# Antibody Fv design against an Actinomycetes acyl-CoA thioesterase

The target, acyl-CoA thioesterase (residues unprefixed): MLHHARFATLLDRGIDAYWRSKGYAVSASADVGDGLNVVRALTLTYHHPVTEVGEIFLWLWVRHLGTTSVQYGFRFVDGDGTTVFAEGTRTNVRIDPATMRPAPWSDAARADARELLGAEGSEAPELIRR

The starting Fv (heavy chain H:, light chain L:, each numbered sequentially): VH: QVQLVESGGGLVKPGGSLRLSCAASGFTITNDEMSWVRQAPGKGLEWVGRIENKFDIYTTDYAAPVKGRFTFSRDDSKNTLYLQMSSLKTEDTALYYCTTEQQLYSKGSQAFVYWGQGTLVTVSS VL: DIQMTQSPSSLSASVGDRVTITCRASQSISKYLNWYQQKPGKAPKFLIYANKPADGGVPSRFRGSGSGTDFTLTISSLQPEDFATYYCQQDYSTLLTFGQGTKVEIK

Here is the predicted structure of the unmutated complex.
């Protein structure tokens, strides 16, 4: 059975994959596009257990985009989307690494996050584990 | 029925202070980003600034002409937005609107959907 | 700041005319442009976002188009209730800016 903490790790991979697909690095380096991001909040609801066999898909969207923050919605599903293993929300805050205080998203990063803005379940899920 | 009602406008001398309020009814502002927009007599619209909702920890942004002189706050329990103005200049003479800045899911746009009627601030000697 | 320049500043037109208003941004704003209609003595009314109508109440004669730096609002057949001032506004940046407005007057 999949350990419940693995969903948080799979979510990290899904979020990182999105931002890499837009050309961002995911390091804390000051040379990285929109810089450092921290997790402020995470909620997870477990509905169905996952065995070690079977594919897991991630539905990822943006529920709300603030000046310094983004709230993701997510759902982990099977291949046809009928079984929901887990779902929830995650809030990230952009941090200025020089001051360690919240800082505004760049206009470009804000636009890339807006591509995910929508009602839950509106985008096709992405394979996150085989 | 959604309403935004501004109050607190009036005549004030240059260098003076004034506090505006915006009372919301027909909805709760708790999850909304809120903005002030002003319009000088016979002129166009000018964004004054924004106060974020709780997810962004009520972060404020101000347009350059008012930064350092204007302060936004909100009291979600009273469904009310506040604008504290200080060091007022004649250039601040305008009708001040409060408005909701709403995220529109289908294209990720953010727009001023609900508007109040405005409250007039006149800065004159 | 992203400067928004509207053209023309004013125009006179007759009922039934096709009216075109342009809005130019000082840098690319992708599709993140909104349009507002304001009648005298009234608050602005949200009209168009990202070239889409604000809601089902917006008459089909209003159409937004453009992306990047150049945008237009077109009224295909002007009606008596359309005599107003129109403003464009970019929401690409968190520092929001409006165009100076275009007043549409009856000829």
């Amino acid at each position: 059975m999949l350990h419940h903490a693995r969903f948080a790790t799979l979510l990290d991979r899904g979020i990182d994959a999105y931002w890499r697909s837009k050309g961002y690095a995911v390091s804390a380096s000051a040379d990285v596009g929109d810089g450092l991001n921290v997790v402020r909040a995470l909620t997870l609801t477990y509905h169905h257990p996952v065995t070690e066999v079977g594919e897991i898909f991630l539905w990822l969207w943006v529920r709300h985009l603030g000046t310094t923050s983004v709230q993701y919605g997510f759902r982990f599903v099977d291949g046809d989307g009928t079984t929901v293993f887990a779902e929830g929300t995650r809030t990230n805050v952009r941090i200025d690494p020089a001051t360690m205080r919240p800082a505004p998203w760049s206009d470009a990063a804000r636009a890339d996050a807006r591509e995910l803005l929508g009602a839950e379940g509106s985008e096709a899920p992405e394979l996150i584990r085989r | 029925q959604v309403q935004l009602v501004e109050s607190g406008g009036g005549l004030v001398k240059p260098g003076g202070s004034l506090r505006l309020s915006c009372a919301a009814s027909g909805f709760t502002i708790t999850n909304d980003e809120m903005s002030w927009v002003r319009q000088a007599p016979g002129k166009g619209l000018e964004w004054v600034g924004r106060i974020e909702n709780k997810f962004d920890i009520y972060t404020t942004d101000y347009a350059a002409p008012v930064k350092g002189r204007f302060t936004f706050s909100r009291d979600d329990s009273k469904n009310t937005l506040y604008l504290q103005m200080s060091s007022l200049k004649t250039e601040d003479t305008a009708l001040y609107y409060c408005t909701t800045e709403q995220q529109l899911y289908s294209k990720g746009s953010q727009a001023f959907v609900y508007w109040g009627q405005g409250t007039l601030v006149t800065v004159s000697s | 700041d992203i400067q928004m320049t509207q053209s023309p500043s004013s125009l006179s037109a007759s009922v039934g005319d096709r009216v075109t208003i342009t809005c130019r941004a000082s840098q690319s704003i992708s599709k993140y442009l909104n349009w507002y209609q304001q009648k005298p003595g009234k608050a602005p009314k949200f009209l168009i976002y990202a070239n889409k109508p604000a809601d089902g109440g917006v008459p089909s004669r209003f159409r937004g188009s453009g992306s990047g730096t150049d945008f237009t609002l077109t009224i295909s057949s002007l009606q008596p209730e359309d005599f107003a001032t129109y403003y464009c506004q970019q929401d690409y940046s968190t520092l929001l800016t409006f165009g100076q407005g275009t007043k549409v007057e009856i000829k």

All structures and binding outcomes here are computed predictions, and none has been measured.

## Round 1: H:R50A/H:F55M/H:Y105D

Per the model, H:R50A/H:F55M/H:Y105D probably lowers affinity for the target sharply. In the starting design, CDR-H2 residue H:R50 grazes T67, H:F55 grazes S69 and Q71, and H:Y105 in CDR-H3 rests against L117 and G118. The variant cannot be placed reliably on the target. An aspartate beside L117 may be a poor fit, but the three swaps cannot be separated.

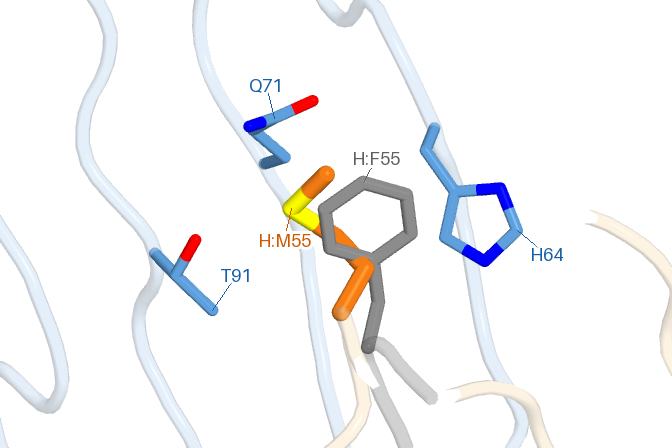
H:F55M near H64, Q71 and T91, with the old side chain gray, the new one orange and target residues blue. In every panel, a dashed line is a polar contact in that particular model; a bond that most other predictions lack is treated as absent in the text.

## Round 2: H:L104V

Following H:L104V, predicted binding to the target is reduced. This CDR-H3 leucine only brushes L117, yet shortening it leaves the complex without a dependable model. So light a contact hardly explains the loss; perhaps the β-branched valine disturbs the loop's shape.

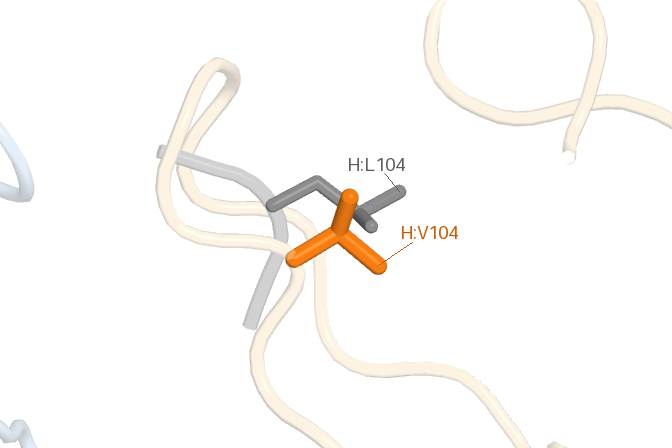
H:L104V, with no target residue close enough to be drawn.

## Round 3: H:Q103W

Once H:Q103W is made, the modelled interaction with the target is badly undermined. The CDR-H3 glutamine lies against H64, L65 and L117 and hydrogen-bonds to the L65 backbone. The tryptophan variant finds no convincing placement. A slim, flexible amide suits the exposed edge of a strand, whereas a rigid indole is probably too bulky to keep that geometry.

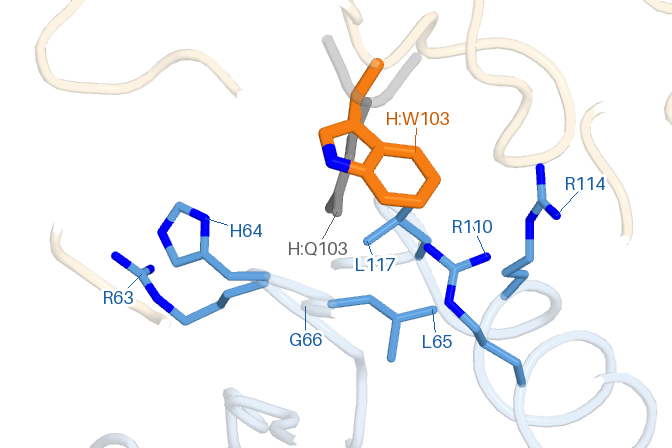
H:Q103W among target residues including H64, L65, R114 and L117.

## Round 4: L:Y92Q

Predicted affinity following L:Y92Q, with the running best as reference, decreases. This CDR-L3 tyrosine leans on D107 in the target's helix, while its backbone hydrogen-bonds to R110. With glutamine, the binding mode becomes uncertain. The backbone bond needs no particular side chain, so I suspect the ring's broad surface is what is missed.

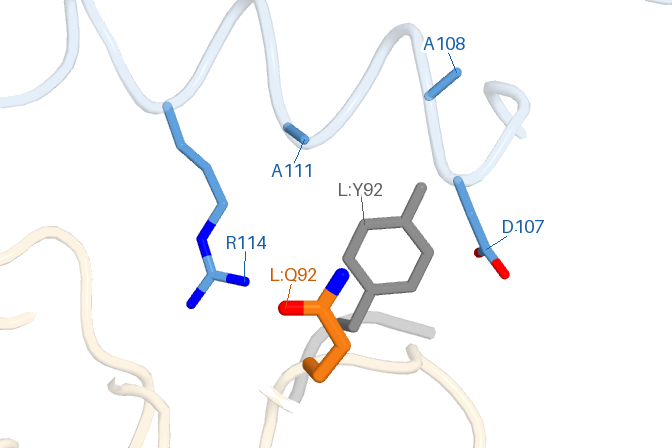
L:Y92Q beside D107, A108, A111 and R114.

## Round 5: L:S93D

The computed outcome of L:S93D for engagement of the target is a large loss. The CDR-L3 serine sits just within reach of D107 and R110, and the variant yields no trustworthy complex. An aspartate might in principle pair with R110, but repulsion from D107 could outweigh that.

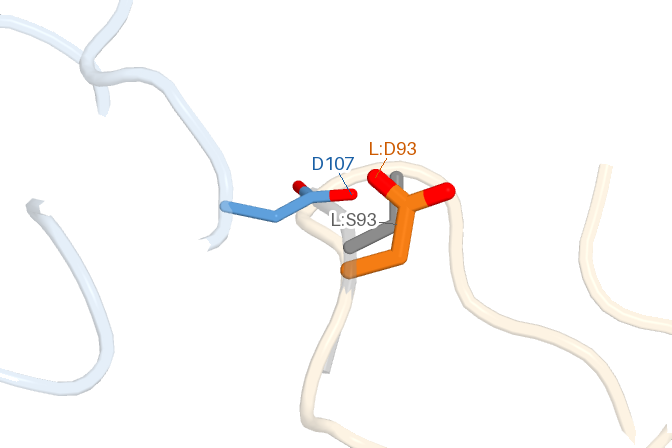
L:S93D next to D107.

## Round 6: H:I57D

Per the model, H:I57D probably does not alter affinity for the target appreciably. The CDR-H2 isoleucine lies against R40, whereas the aspartate only skims it and forms no salt bridge. General charge attraction may offset the lost packing. The running best remains the starting design.

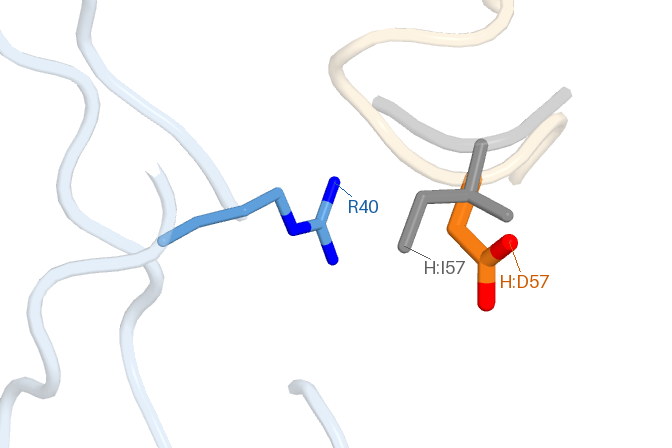
H:I57D beside R40.

## Round 7: H:E52H

Following H:E52H, binding to the target is predicted to weaken. This CDR-H2 glutamate fits against G66 and T67, hydrogen-bonding to both the backbone and the side chain of T67. The histidine variant has no well-defined placement. A carboxylate can accept bonds from an amide and a hydroxyl together, which a neutral imidazole would struggle to reproduce.

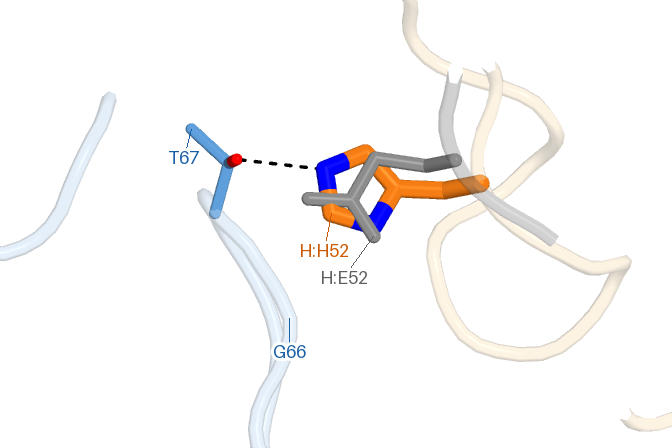
H:E52H at G66 and T67.

## Round 8: H:G108N/H:S109W/L:S93A

Once H:G108N/H:S109W/L:S93A is made, the predicted interaction is undermined. In CDR-H3, the H:G108 backbone hydrogen-bonds to R114 and H:S109 brushes the same arginine, while L:S93 lightly meets D107 and R110. The variant's position is too uncertain to read new contacts. Replacing glycine may strain the loop and tryptophan may crowd it, but no single swap can be blamed.

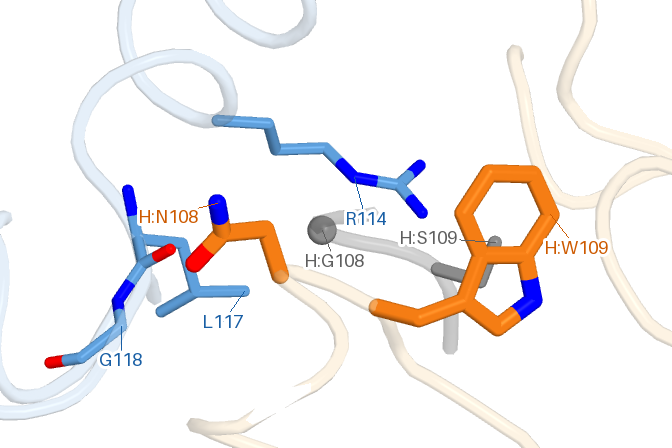
H:G108N/H:S109W near R114, L117 and G118.

## Round 9: H:Y105K

Relative to the running best, computed affinity following H:Y105K increases. The tyrosine covers L117 and G118, while the lysine merely grazes L117, so direct contacts do not explain the gain. One possibility is that a positive charge suits this region, since the target carries E115 and E123 nearby in sequence. H:Y105K is carried forward.

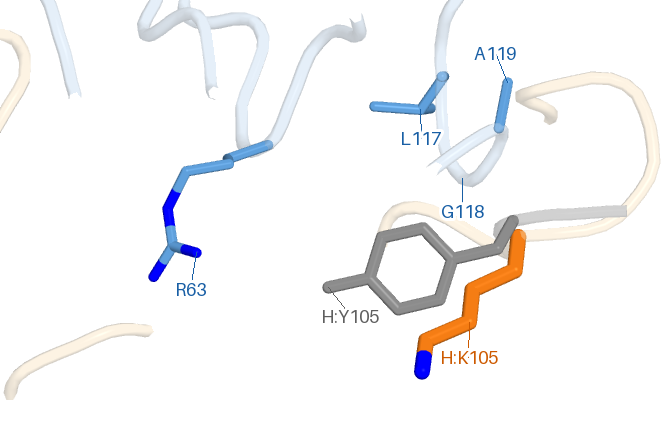
H:Y105K near R63, L117, G118 and A119.

## Round 10: H:N53V/H:F55L/H:S106P

The predicted outcome of H:N53V/H:F55L/H:S106P is an improvement. In CDR-H2, H:V53 trades the asparagine's hydrogen bond to H64 for nonpolar contact with it. Where phenylalanine only skimmed S69, Q71 and T91, H:L55 settles against H64 and Q71, and its backbone bonds to R40. In CDR-H3, H:P106 brushes L117 where serine had no consistent contact, and H:K105 now rests on L117 too.

Aliphatic side chains seem to fit the strand surface well, and proline may stiffen CDR-H3, though this round cannot divide the credit. All three swaps join the running best.

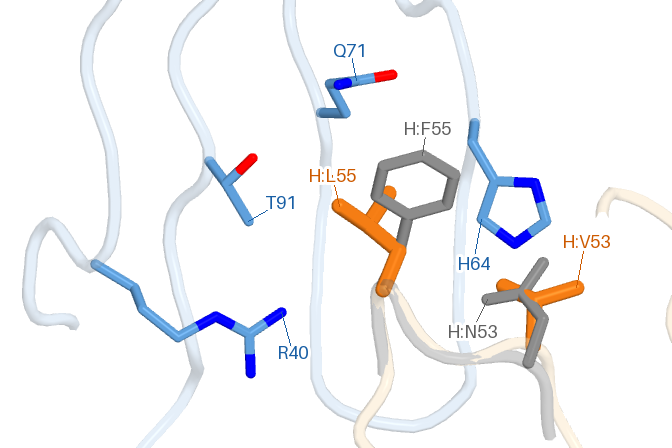
H:F55L/H:N53V with R40, H64, Q71 and T91.

## Round 11: H:S109W

Per the model, H:S109W probably lowers affinity. Tryptophan makes no more of R114 than serine does. Although H:D56 gains contact with S69, H:Q103 loses both its packing and its hydrogen bond with L65, and H:K105 slips off L117. The extra bulk appears to displace CDR-H3 from more useful contacts.

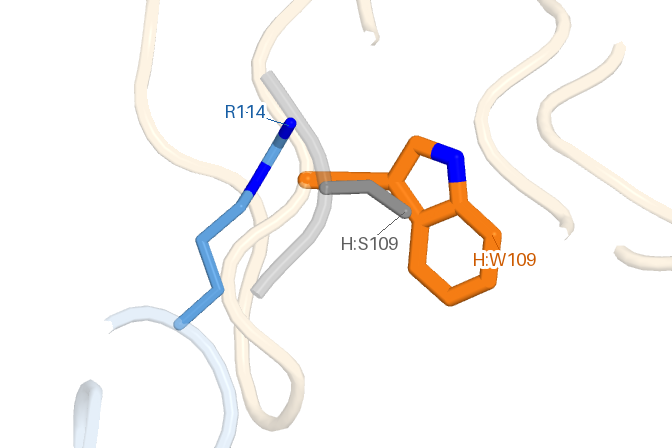
H:S109W beside R114.

## Round 12: H:E33D/H:V53T/H:K105Y

Following H:E33D/H:V53T/H:K105Y, modelled binding is reduced. H:E33 in CDR-H1 and H:V53 both touch H64, and neither the shorter aspartate nor the more polar threonine holds that contact. Tyrosine at H:105 still covers L117 and G118, but lacks the hydrogen bond that lysine makes to the R63 backbone in the running best. H:D56 also loses its contact with G66 and its bonds to the T67 and T68 backbone.

The result agrees with round 9's preference for lysine, though letting go of H64 may contribute as well.

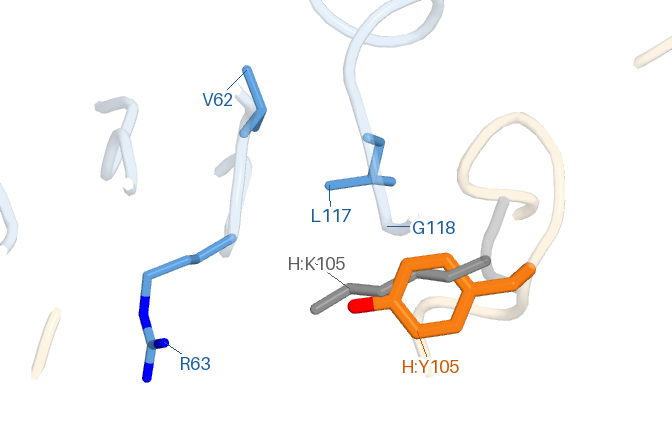
H:K105Y near V62, R63, L117 and G118.

## Round 13: H:R50H/H:D56F/L:S93Y

Once H:R50H/H:D56F/L:S93Y is made, the computed interaction is severely undermined. H:D56 in CDR-H2 hydrogen-bonds to the backbone of T67, T68 and S69 and to the T68 and S69 hydroxyls. Phenylalanine spreads over H64 to G66, S69 to Q71 and T91, but makes none of those bonds.

H:H50 grazes T67 much as arginine does, L:Y93 lies against D107, and L:T94 gains T67. Meanwhile H:E52 loses packing with T67, H:L55 with H64 and H:K105 with L117. The missing aspartate is my main suspect, although it is not isolated here.

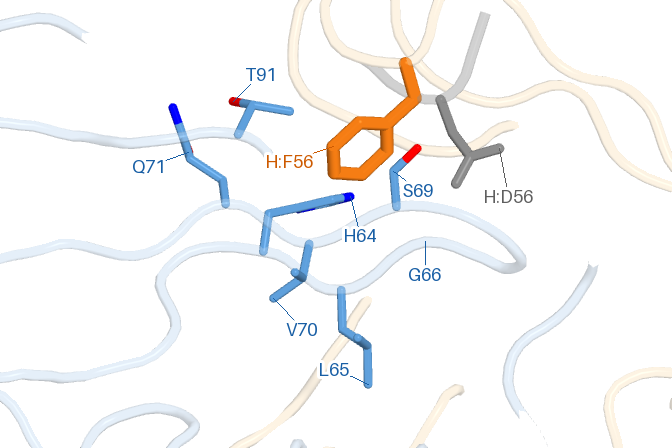
H:D56F among H64, G66, S69, Q71 and T91.

## Round 14: H:L55F

Measured against the running best, predicted affinity following H:L55F decreases. The restored phenylalanine keeps the backbone bond to R40 and the contact with H64 but loses Q71, and H:I57 shifts from R40 to P102. This isolates one swap from round 10: in this background leucine is favored, probably because it fits between H64 and Q71 better than a flat ring.

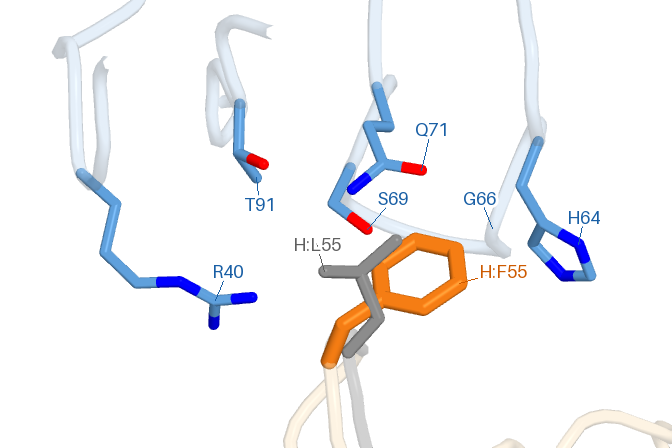
H:L55F near R40, H64, Q71 and T91.

## Round 15: H:D56Y

The modelled outcome of H:D56Y for engagement of the target is a loss. Tyrosine hydrogen-bonds to the side chain and backbone of H64 and also meets G66, S69 and T91, but it abandons the aspartate's bonds to T67, T68 and S69. H:E52 loses G66 and its bond to the T67 side chain, and H:V53 leaves H64.

New contacts from H:R50 and L:T94 to T67, and from H:Q103 to L117, do not compensate. As with phenylalanine, a ring seems unable to replace a compact carboxylate that gathers the turn's amides and hydroxyls.

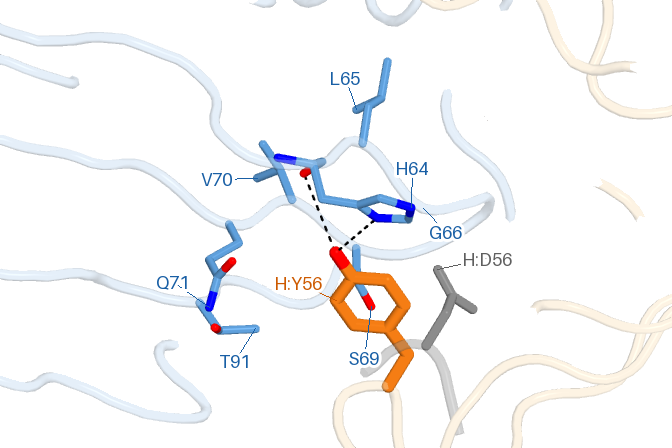
H:D56Y among H64, G66, S69, Q71 and T91.

## Round 16: L:S30R

Per the model, L:S30R probably boosts affinity for the target. The CDR-L1 serine has no consistent contact, whereas arginine reaches across A111 to form a salt bridge with D112. L:Y32 also gains A111, and H:K107 makes a backbone-to-backbone hydrogen bond with L117, while H:G108 gives up its bond to R114. Arginine's length and charge likely let it extend the interface to an unused acidic residue on the helix. The swap is kept.

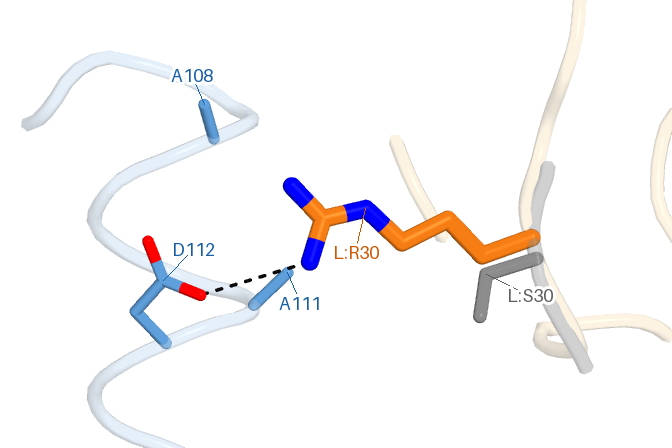
L:S30R beside A108, A111 and D112.

## The final design

The best design overall carries H:N53V/H:F55L/H:Y105K/H:S106P/L:S30R. It is predicted to bind far better than the start, with a confidently modelled interface.

Its sequence: VH: QVQLVESGGGLVKPGGSLRLSCAASGFTITNDEMSWVRQAPGKGLEWVGRIEVKLDIYTTDYAAPVKGRFTFSRDDSKNTLYLQMSSLKTEDTALYYCTTEQQLKPKGSQAFVYWGQGTLVTVSS VL: DIQMTQSPSSLSASVGDRVTITCRASQSIRKYLNWYQQKPGKAPKFLIYANKPADGGVPSRFRGSGSGTDFTLTISSLQPEDFATYYCQQDYSTLLTFGQGTKVEIK

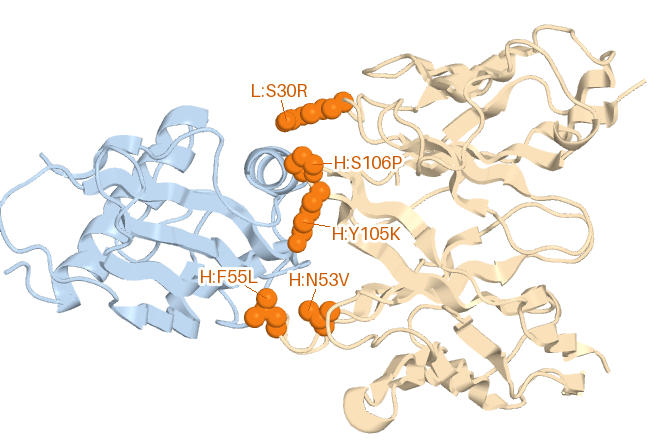
The final complex, with the target pale blue, the binder pale orange and side chains that differ from the start as orange spheres.

## What this target wants

At the G66 to S69 turn, the predictions favor carboxylates: H:D56 and H:E52 accept hydrogen bonds from backbone and hydroxyl groups, supported by H:D61 at T67. On the adjoining strands, they favor modest aliphatic side chains, with H:L55 against H64, Q71 and T91 and, less certainly, H:V53 against H64. H:E33 bonds to H64, and the slender H:Q103 reaches the L65 backbone.

Along the helix and the loop after it, the predictions favor matched charges: L:R30 for D112, L:D91 for R114 and H:K107 for E123, although the last two were never varied. H:Q110 bonds to R110 and R114, the L:Y92 ring covers D107, and lysine is preferred to tyrosine at H:105, by R63 and L117.

The models argue against aromatic rings at H:52, H:55, H:56, H:103 and H:109, against shortening H:L104 to valine, and against an acid at L:93. H:57 tolerates aspartate without benefit. Overall, they favor keeping the hydrogen-bond network at the turn intact and adding well-matched contacts around it, since extra bulk tends to displace the contacts already there.